Q: A phenylalanine sits on a strand of the target, a plasmid stabilization system protein from the Microgenomates group. How does this antibody Fv meet it?

Target sequence: MSEIDEPIYHVFFTKTSHKQYQKLDKLTQKKVDKAILRLQESPNQPNTERLVGHPEAGYRYRIGNYRMLFDIYPDNEIYILHIWPRGKDYKK

Starting heavy and light chains: VH: QVQLVESGGGVVQPGRSLRLSCAASGFTFRKYVMHWVRQAPGKGLEWVAVIMSYDKFKYYADSVKGRFTISRDNSKNTLYLQMNSLRAEDTAVYYCARNYLRSSIFYHAFDIWGQGTMVTVSS VL: DIQMTQSPSTLSASVGDRVTITCRASQSIDNYLAWYQQKPGKAPKLLIYKASNLQSGVPLRFSGSGSGTEFTLTISSLQPDDFATYYCQQSDFDSTFGQGTKVEIK

A model of the two together, with the target as the first chain:
């Protein structure tokens, strides 16, 4: 079976971020789903910010009033570590 | 041929350790989420542990947490289960299992299973 | 922690019978449910994923339905090859299996 439509980046949830996603309302879940589709193309998105020295993650994706924290791993793999309301994530 | 082959089972006394191995072939191992599932003699299936594509992301059933360690070596296409402080209730056939879709966000179904390796913990 | 309860635990049936096995989740799991068949001495075999999707190579007499907390596996016309134990599985992150349903010859 051909994997011609395999995404460029593979996006995974952790147990923590999966639970955080499940607690979101359906509208916000749809916004997160769209963000994941964009990250499957590339982590270099207008909404992506690199976080230097941040203890929780290397990158942040802005989704309205939420922030999706993620790390990038070799072989085009992205792990969603947290999905937090704006102002919860640490800037340092 | 997509195949998983477990090894390392045996008979051990309570409190001892064993390391199970699962050799994978016929697919791109490093791209798949992998699991261990066990089945006590005459009993049902019990999920044991999951490891994501990277060794950092691993999770365990409460019954084994702190005693078992799942790991993988992607260069050798091999999954491992280190079982410490073994108890009689750990007696089971241990299966390694491949996650059905490597890129599924929420779907952990097991489409490829090994034949299993028997671990017996008795005095 | 989601518990999966199957019924019945054992089912006696004849070739040609319609067989229905049910699985209940202690809380909603949407459609993240899988069904497996296992024969003695063999590893389980995936039959159904996402509650209703038939795995490639599985006979069309098998079907799955349900969502939320109630799920069924149906075998429309039981065949000799179908005498086995069947497990449902909550196929979310922390996977949980039902206790199994043994389908025996009547």
């Amino acid at each position: 079976m051909s994997e011609i439509d395999e995404p460029i980046y593979h996006v995974f949830f952790t147990k923590t971020s999966h639970k955080q996603y499940q607690k979101l309302d359906k509208l916000t879940q749809k916004k997160v789903d769209k963000a994941i589709l964009r990250l499957q193309e590339s982590p270099n998105q207008p909404n992506t910010e690199r976080l230097v020295g941040h203890p929780e993650a290397g990158y942040r994706y802005r989704i309205g009033n939420y922030r999706m924290l993620f790390d990038i791993y070799p072989d085009n793999e992205i792990y969603i570590l947290h999905i937090w309301p704006r102002g919860k994530d640490y800037k340092k | 041929q997509v195949q998983l082959v477990e090894s390392g089972g045996g008979v051990v006394q309570p409190g001892r350790s064993l390391r199970l191995s699962c050799a994978a072939s016929g697919f791109t191992f490093r791209k798949y989420v992998m699991h261990w599932v066990r089945q006590a003699p005459g009993k049902g299936l019990e999920w044991v542990a999951v490891i994501m594509s990277y060794d950092k992301f691993k999770y365990y059933a409460d019954s084994v947490k702190g005693r078992f360690t799942i790991s993988r070596d992607n260069s050798k296409n091999t999954l491992y289960l280190q079982m410490n402080s073994l108890r009689a209730e750990d007696t089971a056939v241990y299966y390694c299992a491949r996650n059905y879709l490597r890129s599924s966000i929420f779907y952990h179904a097991f489409d490829i299973w090994g034949q299993g390796t028997m671990v017996t913990v008795s005095s | 922690d989601i518990q999966m309860t199957q019924s019945p635990s054992t089912l006696s049936a004849s070739v040609g019978d319609r067989v229905t096995i049910t699985c209940r989740a202690s809380q909603s799991i949407d459609n993240y449910l899988a069904w497996y068949q296992q024969k003695p001495g063999k590893a389980p075999k995936l039959l159904i994923y996402k509650a209703s999707n038939l795995q490639s190579g599985v006979p069309l007499r098998f079907s799955g339905s349900g969502s939320g907390t109630e799920f069924t596996l149906t075998i429309s016309s039981l065949q000799p090859d179908d005498f086995a134990t069947y497990y449902c599985q909550q196929s979310d992150f922390d996977s949980t299996f039902g206790q199994g349903t043994k389908v025996e010859i009547k």

A: That residue is target Phe12, and heavy Val33 and Met52 rest against it. Heavy CDR-H2 also covers the strands bearing target Tyr73 and Tyr79, while CDR-H3 and light CDR-L3 reach the helix around target His18. Numbering runs sequentially along each chain, not by an antibody scheme. All structures and outcomes here are computed rather than measured.

Q: What does heavy Met52Leu + light Asp94Phe do?

A: The pair is computed to be unfavorable. In the starting design, which remains the baseline, heavy Met52 touches target Phe12 and Tyr79, and light Asp94 forms a salt bridge with target Lys15. The variant cannot be placed reliably, so its contacts are unknown. Phenylalanine cannot make that bridge, but either mutation could be responsible.

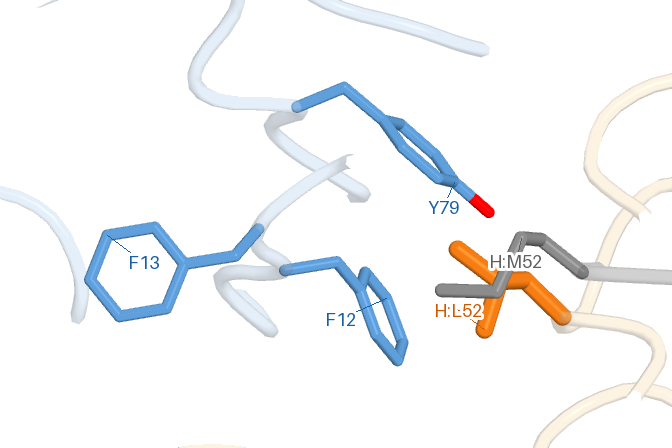
Heavy Met52Leu near target Phe12, Phe13 and Tyr79, with the old side chain gray, the new one orange and target residues blue. Each close-up shows one of several predicted models, with close polar atoms joined by dashes; only those that persist from model to model count as bonds in the text.

Q: And heavy Tyr54Glu + heavy Ser104Val?

A: The modelled interaction gets stronger, and this becomes the baseline. In CDR-H2, heavy Glu54 keeps the tyrosine's contact with target Tyr73, gives up Pro74, and gains packing and a backbone hydrogen bond with Tyr79, despite lying near the similarly charged target Glu77. In CDR-H3, heavy Val104 meets target Phe13 and Ile36, where serine had no lasting contact. Covering that hydrophobic patch may help, though neither mutation is isolated.

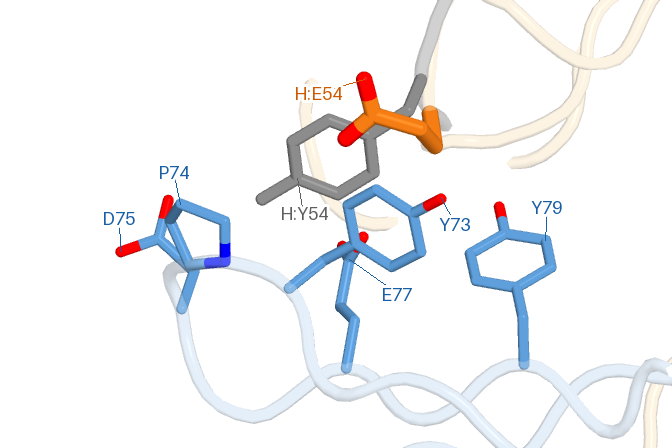
Heavy Tyr54Glu among target Tyr73, Pro74, Asp75, Glu77 and Tyr79.

Q: How does heavy Ile105Arg fare?

A: It is predicted to be harmful, so isoleucine stays. That CDR-H3 side chain lies against target Phe12, whereas arginine finds no stable partner. Heavy Val33 also loses target Phe12, and contacts with target His18 and His10 change. A long, charged side chain probably suits this nonpolar spot poorly.

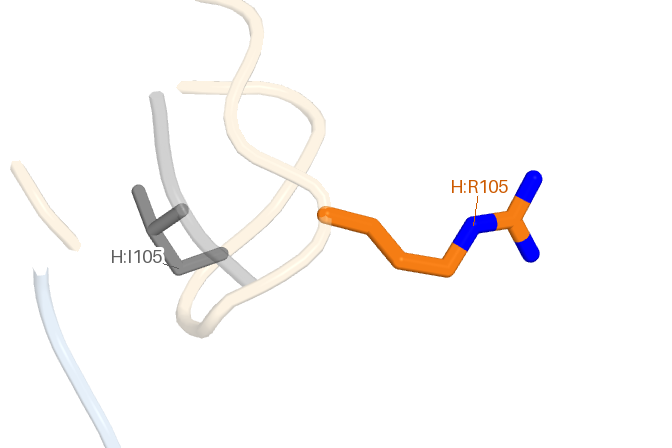
Heavy Ile105Arg, with the old binder laid onto the new pose and no target residue close enough to draw.

Q: What about light Asp94Gly?

A: The calculation strongly disfavors it, and the baseline stands. Glycine removes the CDR-L3 carboxylate that pairs with target Lys15, and no dependable arrangement of the complex emerges. The lost charge is a likely cause, although glycine may also loosen the loop.

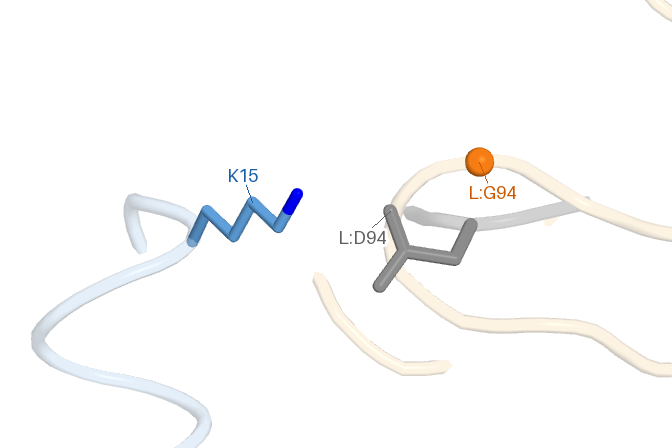
Light Asp94Gly beside target Lys15, with the variant laid onto the earlier design's pose.

Q: What happens with heavy Tyr59Asp?

A: The modelled interaction gets much weaker, so tyrosine is retained. This CDR-H2 residue lies along target Lys15 and hydrogen-bonds to its backbone. The variant's placement is uncertain, but aspartate is probably too short to do the same, even with a charge complementary to lysine.

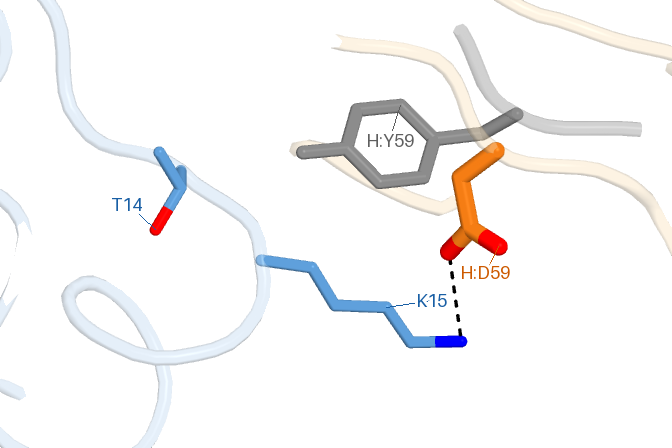
Heavy Tyr59Asp beside target Thr14 and Lys15.

Q: And heavy Lys31Arg + heavy Glu54Asp + light Gln55His?

A: This variant is computed to be very unfavorable and is dropped. In CDR-H1, heavy Arg31 trades the lysine's salt bridge with target Glu6 for one with Glu77, and bonds to the backbone of target Asp75. Heavy Asp54 keeps its hold on target Tyr73 and Tyr79, and light position 55 has no steady contact either way. These contacts do not explain the loss.

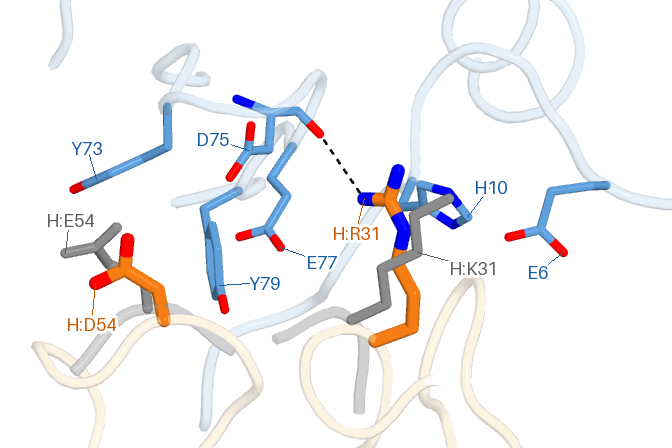
Heavy Glu54Asp and Lys31Arg with target Glu6, His10, Tyr73, Asp75, Glu77 and Tyr79.

Q: What does heavy Ser53Thr do?

A: It is predicted to be helpful and joins the baseline. Like serine, this CDR-H2 threonine touches target Phe12 and hydrogen-bonds to Glu77 and Tyr79. Elsewhere, heavy Phe106 gains target Tyr21, while heavy Lys31 leaves target His10. The added methyl group may steady the loop while preserving the hydroxyl's bonds.

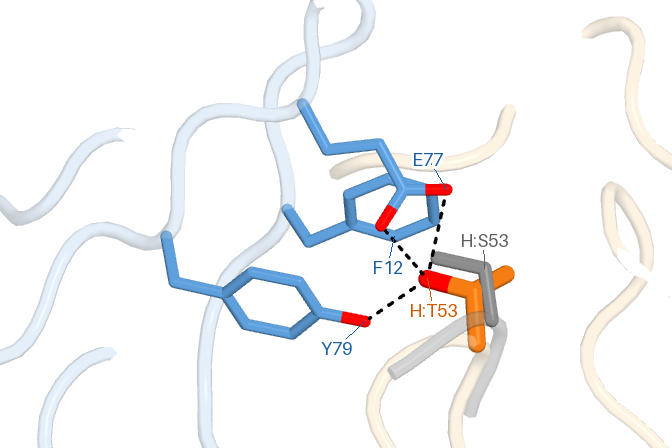
Heavy Ser53Thr with target Phe12, Glu77 and Tyr79.

Q: How about heavy Thr53Ser + heavy Glu54Tyr?

A: Restoring these starting residues is disfavored by the calculation, so the baseline holds. Serine makes the same contacts as threonine. Tyrosine regains target Pro74 and removes the like-charge pairing with target Glu77, so the contacts offer no clear explanation. Losing threonine may account for some of the cost.

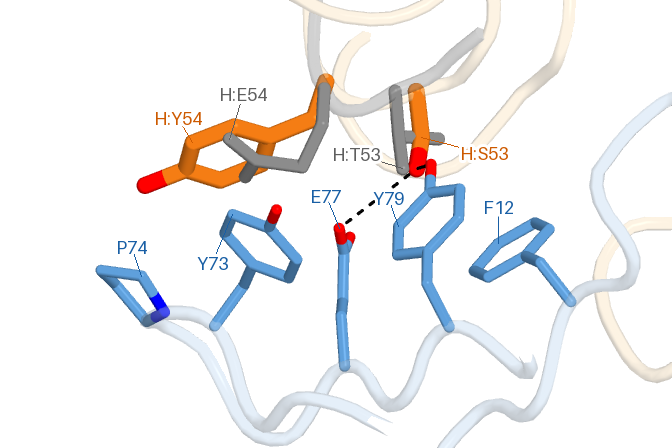
Heavy Glu54Tyr and Thr53Ser with target Phe12, Tyr73, Pro74, Glu77 and Tyr79.

Q: And heavy Tyr107Glu + light Asn31Asp + light Gln55Tyr?

A: The set is predicted to be harmless but no improvement, and is not carried forward. None of these loop positions holds a contact with the target before or after, which fits the result, although heavy Ser103 now touches target Pro7.

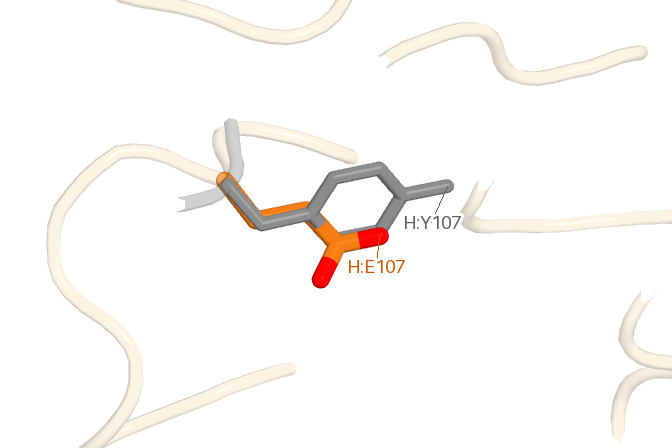
Heavy Tyr107Glu, with no target residue near enough to draw.

Q: What comes of heavy Phe57Asn + heavy Arg102Leu + light Phe93Val?

A: The modelled interaction gets far weaker, leaving the baseline unchanged. There, heavy Phe57 sits among target Thr14, Tyr73, Tyr79 and Leu81, and light Phe93 spans target Phe13, Thr14, Lys15 and His18. Heavy Arg102 has no steady partner at this stage. The variant has no trustworthy pose. Removing both well-packed rings is a plausible cause, but the effects cannot be separated.

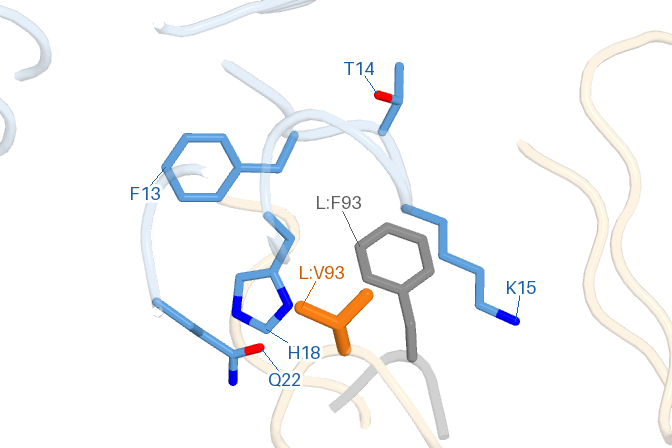
Light Phe93Val near target Phe13, Thr14, Lys15, His18 and Gln22, with the variant laid onto the earlier design's pose.

Q: What about heavy Phe57Leu + heavy Ile105Phe?

A: This pair is predicted to be very harmful and is set aside. The new contacts cannot be determined with confidence. Leucine may fail to fill the broad site of heavy Phe57. Alternatively, a ring may crowd the spot where heavy Ile105 only grazes target Val11, Phe12, Phe13 and Ile36.

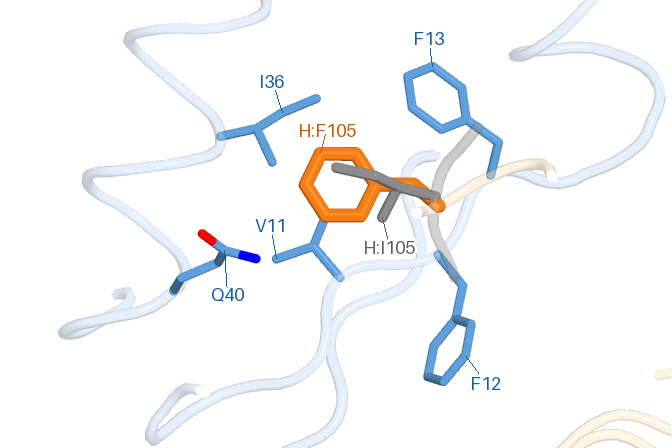
Heavy Ile105Phe near target Val11, Phe12, Phe13, Ile36 and Gln40.

Q: And heavy Lys31Tyr + heavy Asp55Glu + heavy Tyr107Glu?

A: The calculation favors this variant, making it the baseline. Heavy Tyr31 rests on target Asp75, where lysine had no stable contact, and heavy positions 55 and 107 remain without partners. Heavy Arg102 and Ser103 gain hydrogen bonds to target His10, while light Tyr32 loses target His18. The new tyrosine is the most direct change, but indirect effects of the glutamates remain possible.

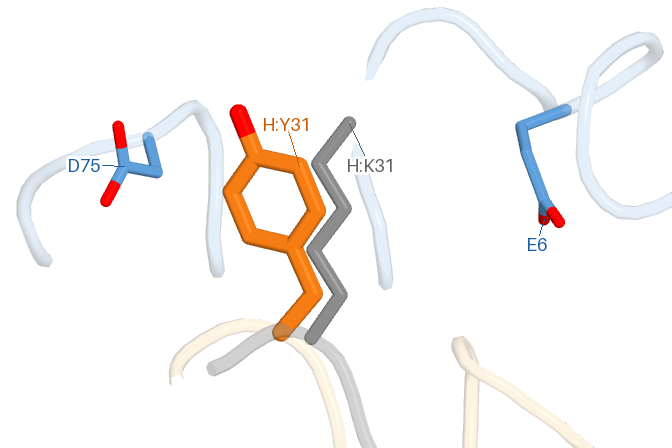
Heavy Lys31Tyr with target Glu6 and Asp75.

Q: How does heavy Tyr31Phe + heavy Tyr32Gln + heavy Ser103Leu fare?

A: It is computed to be unfavorable and is not kept. Heavy Phe31 still touches target Asp75, and heavy position 32 has no lasting contact in either form. Heavy Leu103 gives up the serine's hydrogen bond to target His10 and meets target Pro7 instead, while heavy Arg102 stops packing against that histidine. The reduced contact there may be the cost.

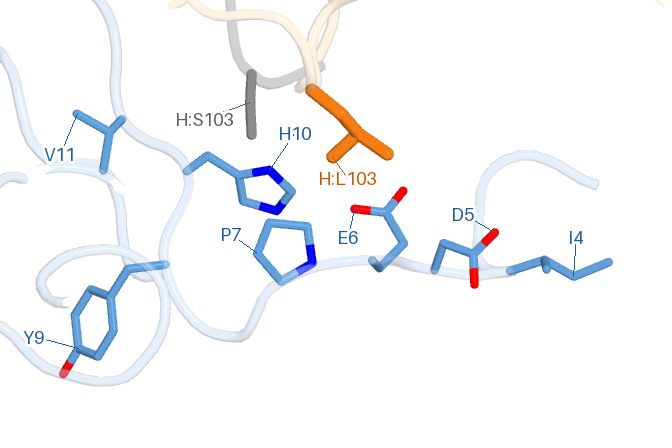
Heavy Ser103Leu among target residues including Glu6, Pro7, Tyr9 and His10.

Q: What does heavy Thr53Ser + light Asp92Glu do?

A: It is strongly disfavored by the calculation, so both baseline residues stay. Serine retains the threonine's contacts, and light Glu92 keeps target His18 while adding a hydrogen bond to target Gln22. The direction agrees with the earlier preference for threonine, but the contacts do not account for the size.

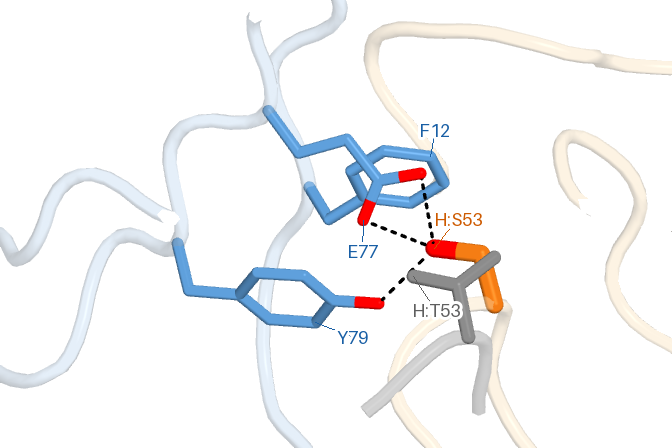
Heavy Thr53Ser with target Phe12, Glu77 and Tyr79.

Q: And heavy Thr53Lys + heavy Tyr59Phe + heavy Ile105His?

A: Here the modelled interaction gets much weaker, and the baseline stands. Heavy Lys53 reaches target His10 but loses the hydroxyl's bonds to target Glu77 and Tyr79. Heavy Phe59 still lies on target Lys15 without bonding to its backbone, while heavy His105 adds a backbone bond with target Phe13. Heavy Tyr31 and Arg102 lose their contacts too. The missing hydroxyls may matter, though no mutation can be singled out.

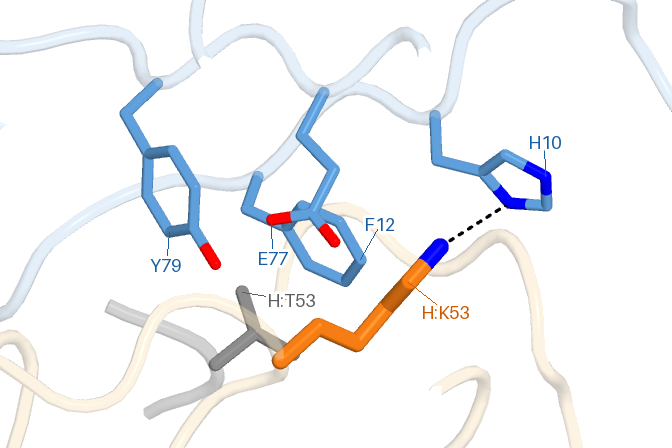
Heavy Thr53Lys with target His10, Phe12, Glu77 and Tyr79.

Q: Which design comes out best overall?

A: It carries Lys31Tyr + Ser53Thr + Tyr54Glu + Asp55Glu + Ser104Val + Tyr107Glu, all in the heavy chain. It is computed to be far more favorable than the start, with a confidently predicted interface.

Final heavy and light chains: VH: QVQLVESGGGVVQPGRSLRLSCAASGFTFRYYVMHWVRQAPGKGLEWVAVIMTEEKFKYYADSVKGRFTISRDNSKNTLYLQMNSLRAEDTAVYYCARNYLRSVIFEHAFDIWGQGTMVTVSS VL: DIQMTQSPSTLSASVGDRVTITCRASQSIDNYLAWYQQKPGKAPKLLIYKASNLQSGVPLRFSGSGSGTEFTLTISSLQPDDFATYYCQQSDFDSTFGQGTKVEIK

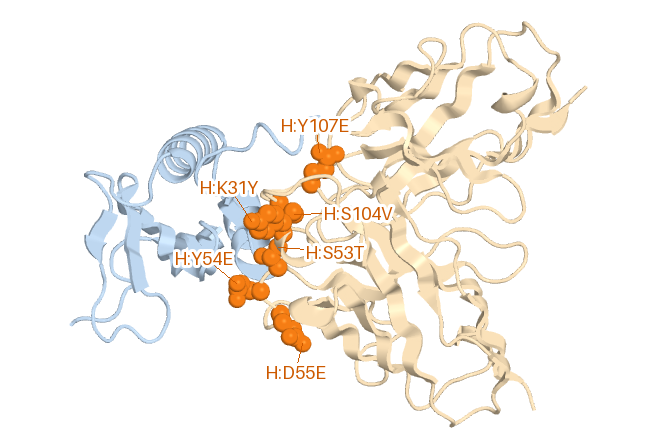
The whole final complex, with the target pale blue, the binder pale orange and side chains that differ from the start as orange spheres.

Q: What does this target want from a binder?

A: The predictions favor nonpolar packing on its aromatic residues, bordered by well-placed hydrogen bonds. Heavy Val33, Met52 and Val104 cover target Phe12, and heavy Ile105 and Phe106 cover target Phe13. The rings of heavy Phe57 and light Phe93 appear worth keeping, though they change only alongside other mutations.

Single mutations give the clearest predicted preferences: threonine at heavy 53 facing target Glu77 and Tyr79, tyrosine at heavy 59 along target Lys15, isoleucine at heavy 105, and aspartate at light 94, although its salt bridge is not a steady contact in the final model. Combined mutations more tentatively favor tyrosine at heavy 31, glutamate at heavy 54, and hydrogen-bonding side chains at heavy 102 and 103 for target His10.

The predictions disfavor arginine at heavy 105, aspartate at heavy 59 and glycine at light 94, along with combinations that shrink the packed rings or remove the bonding hydroxyls.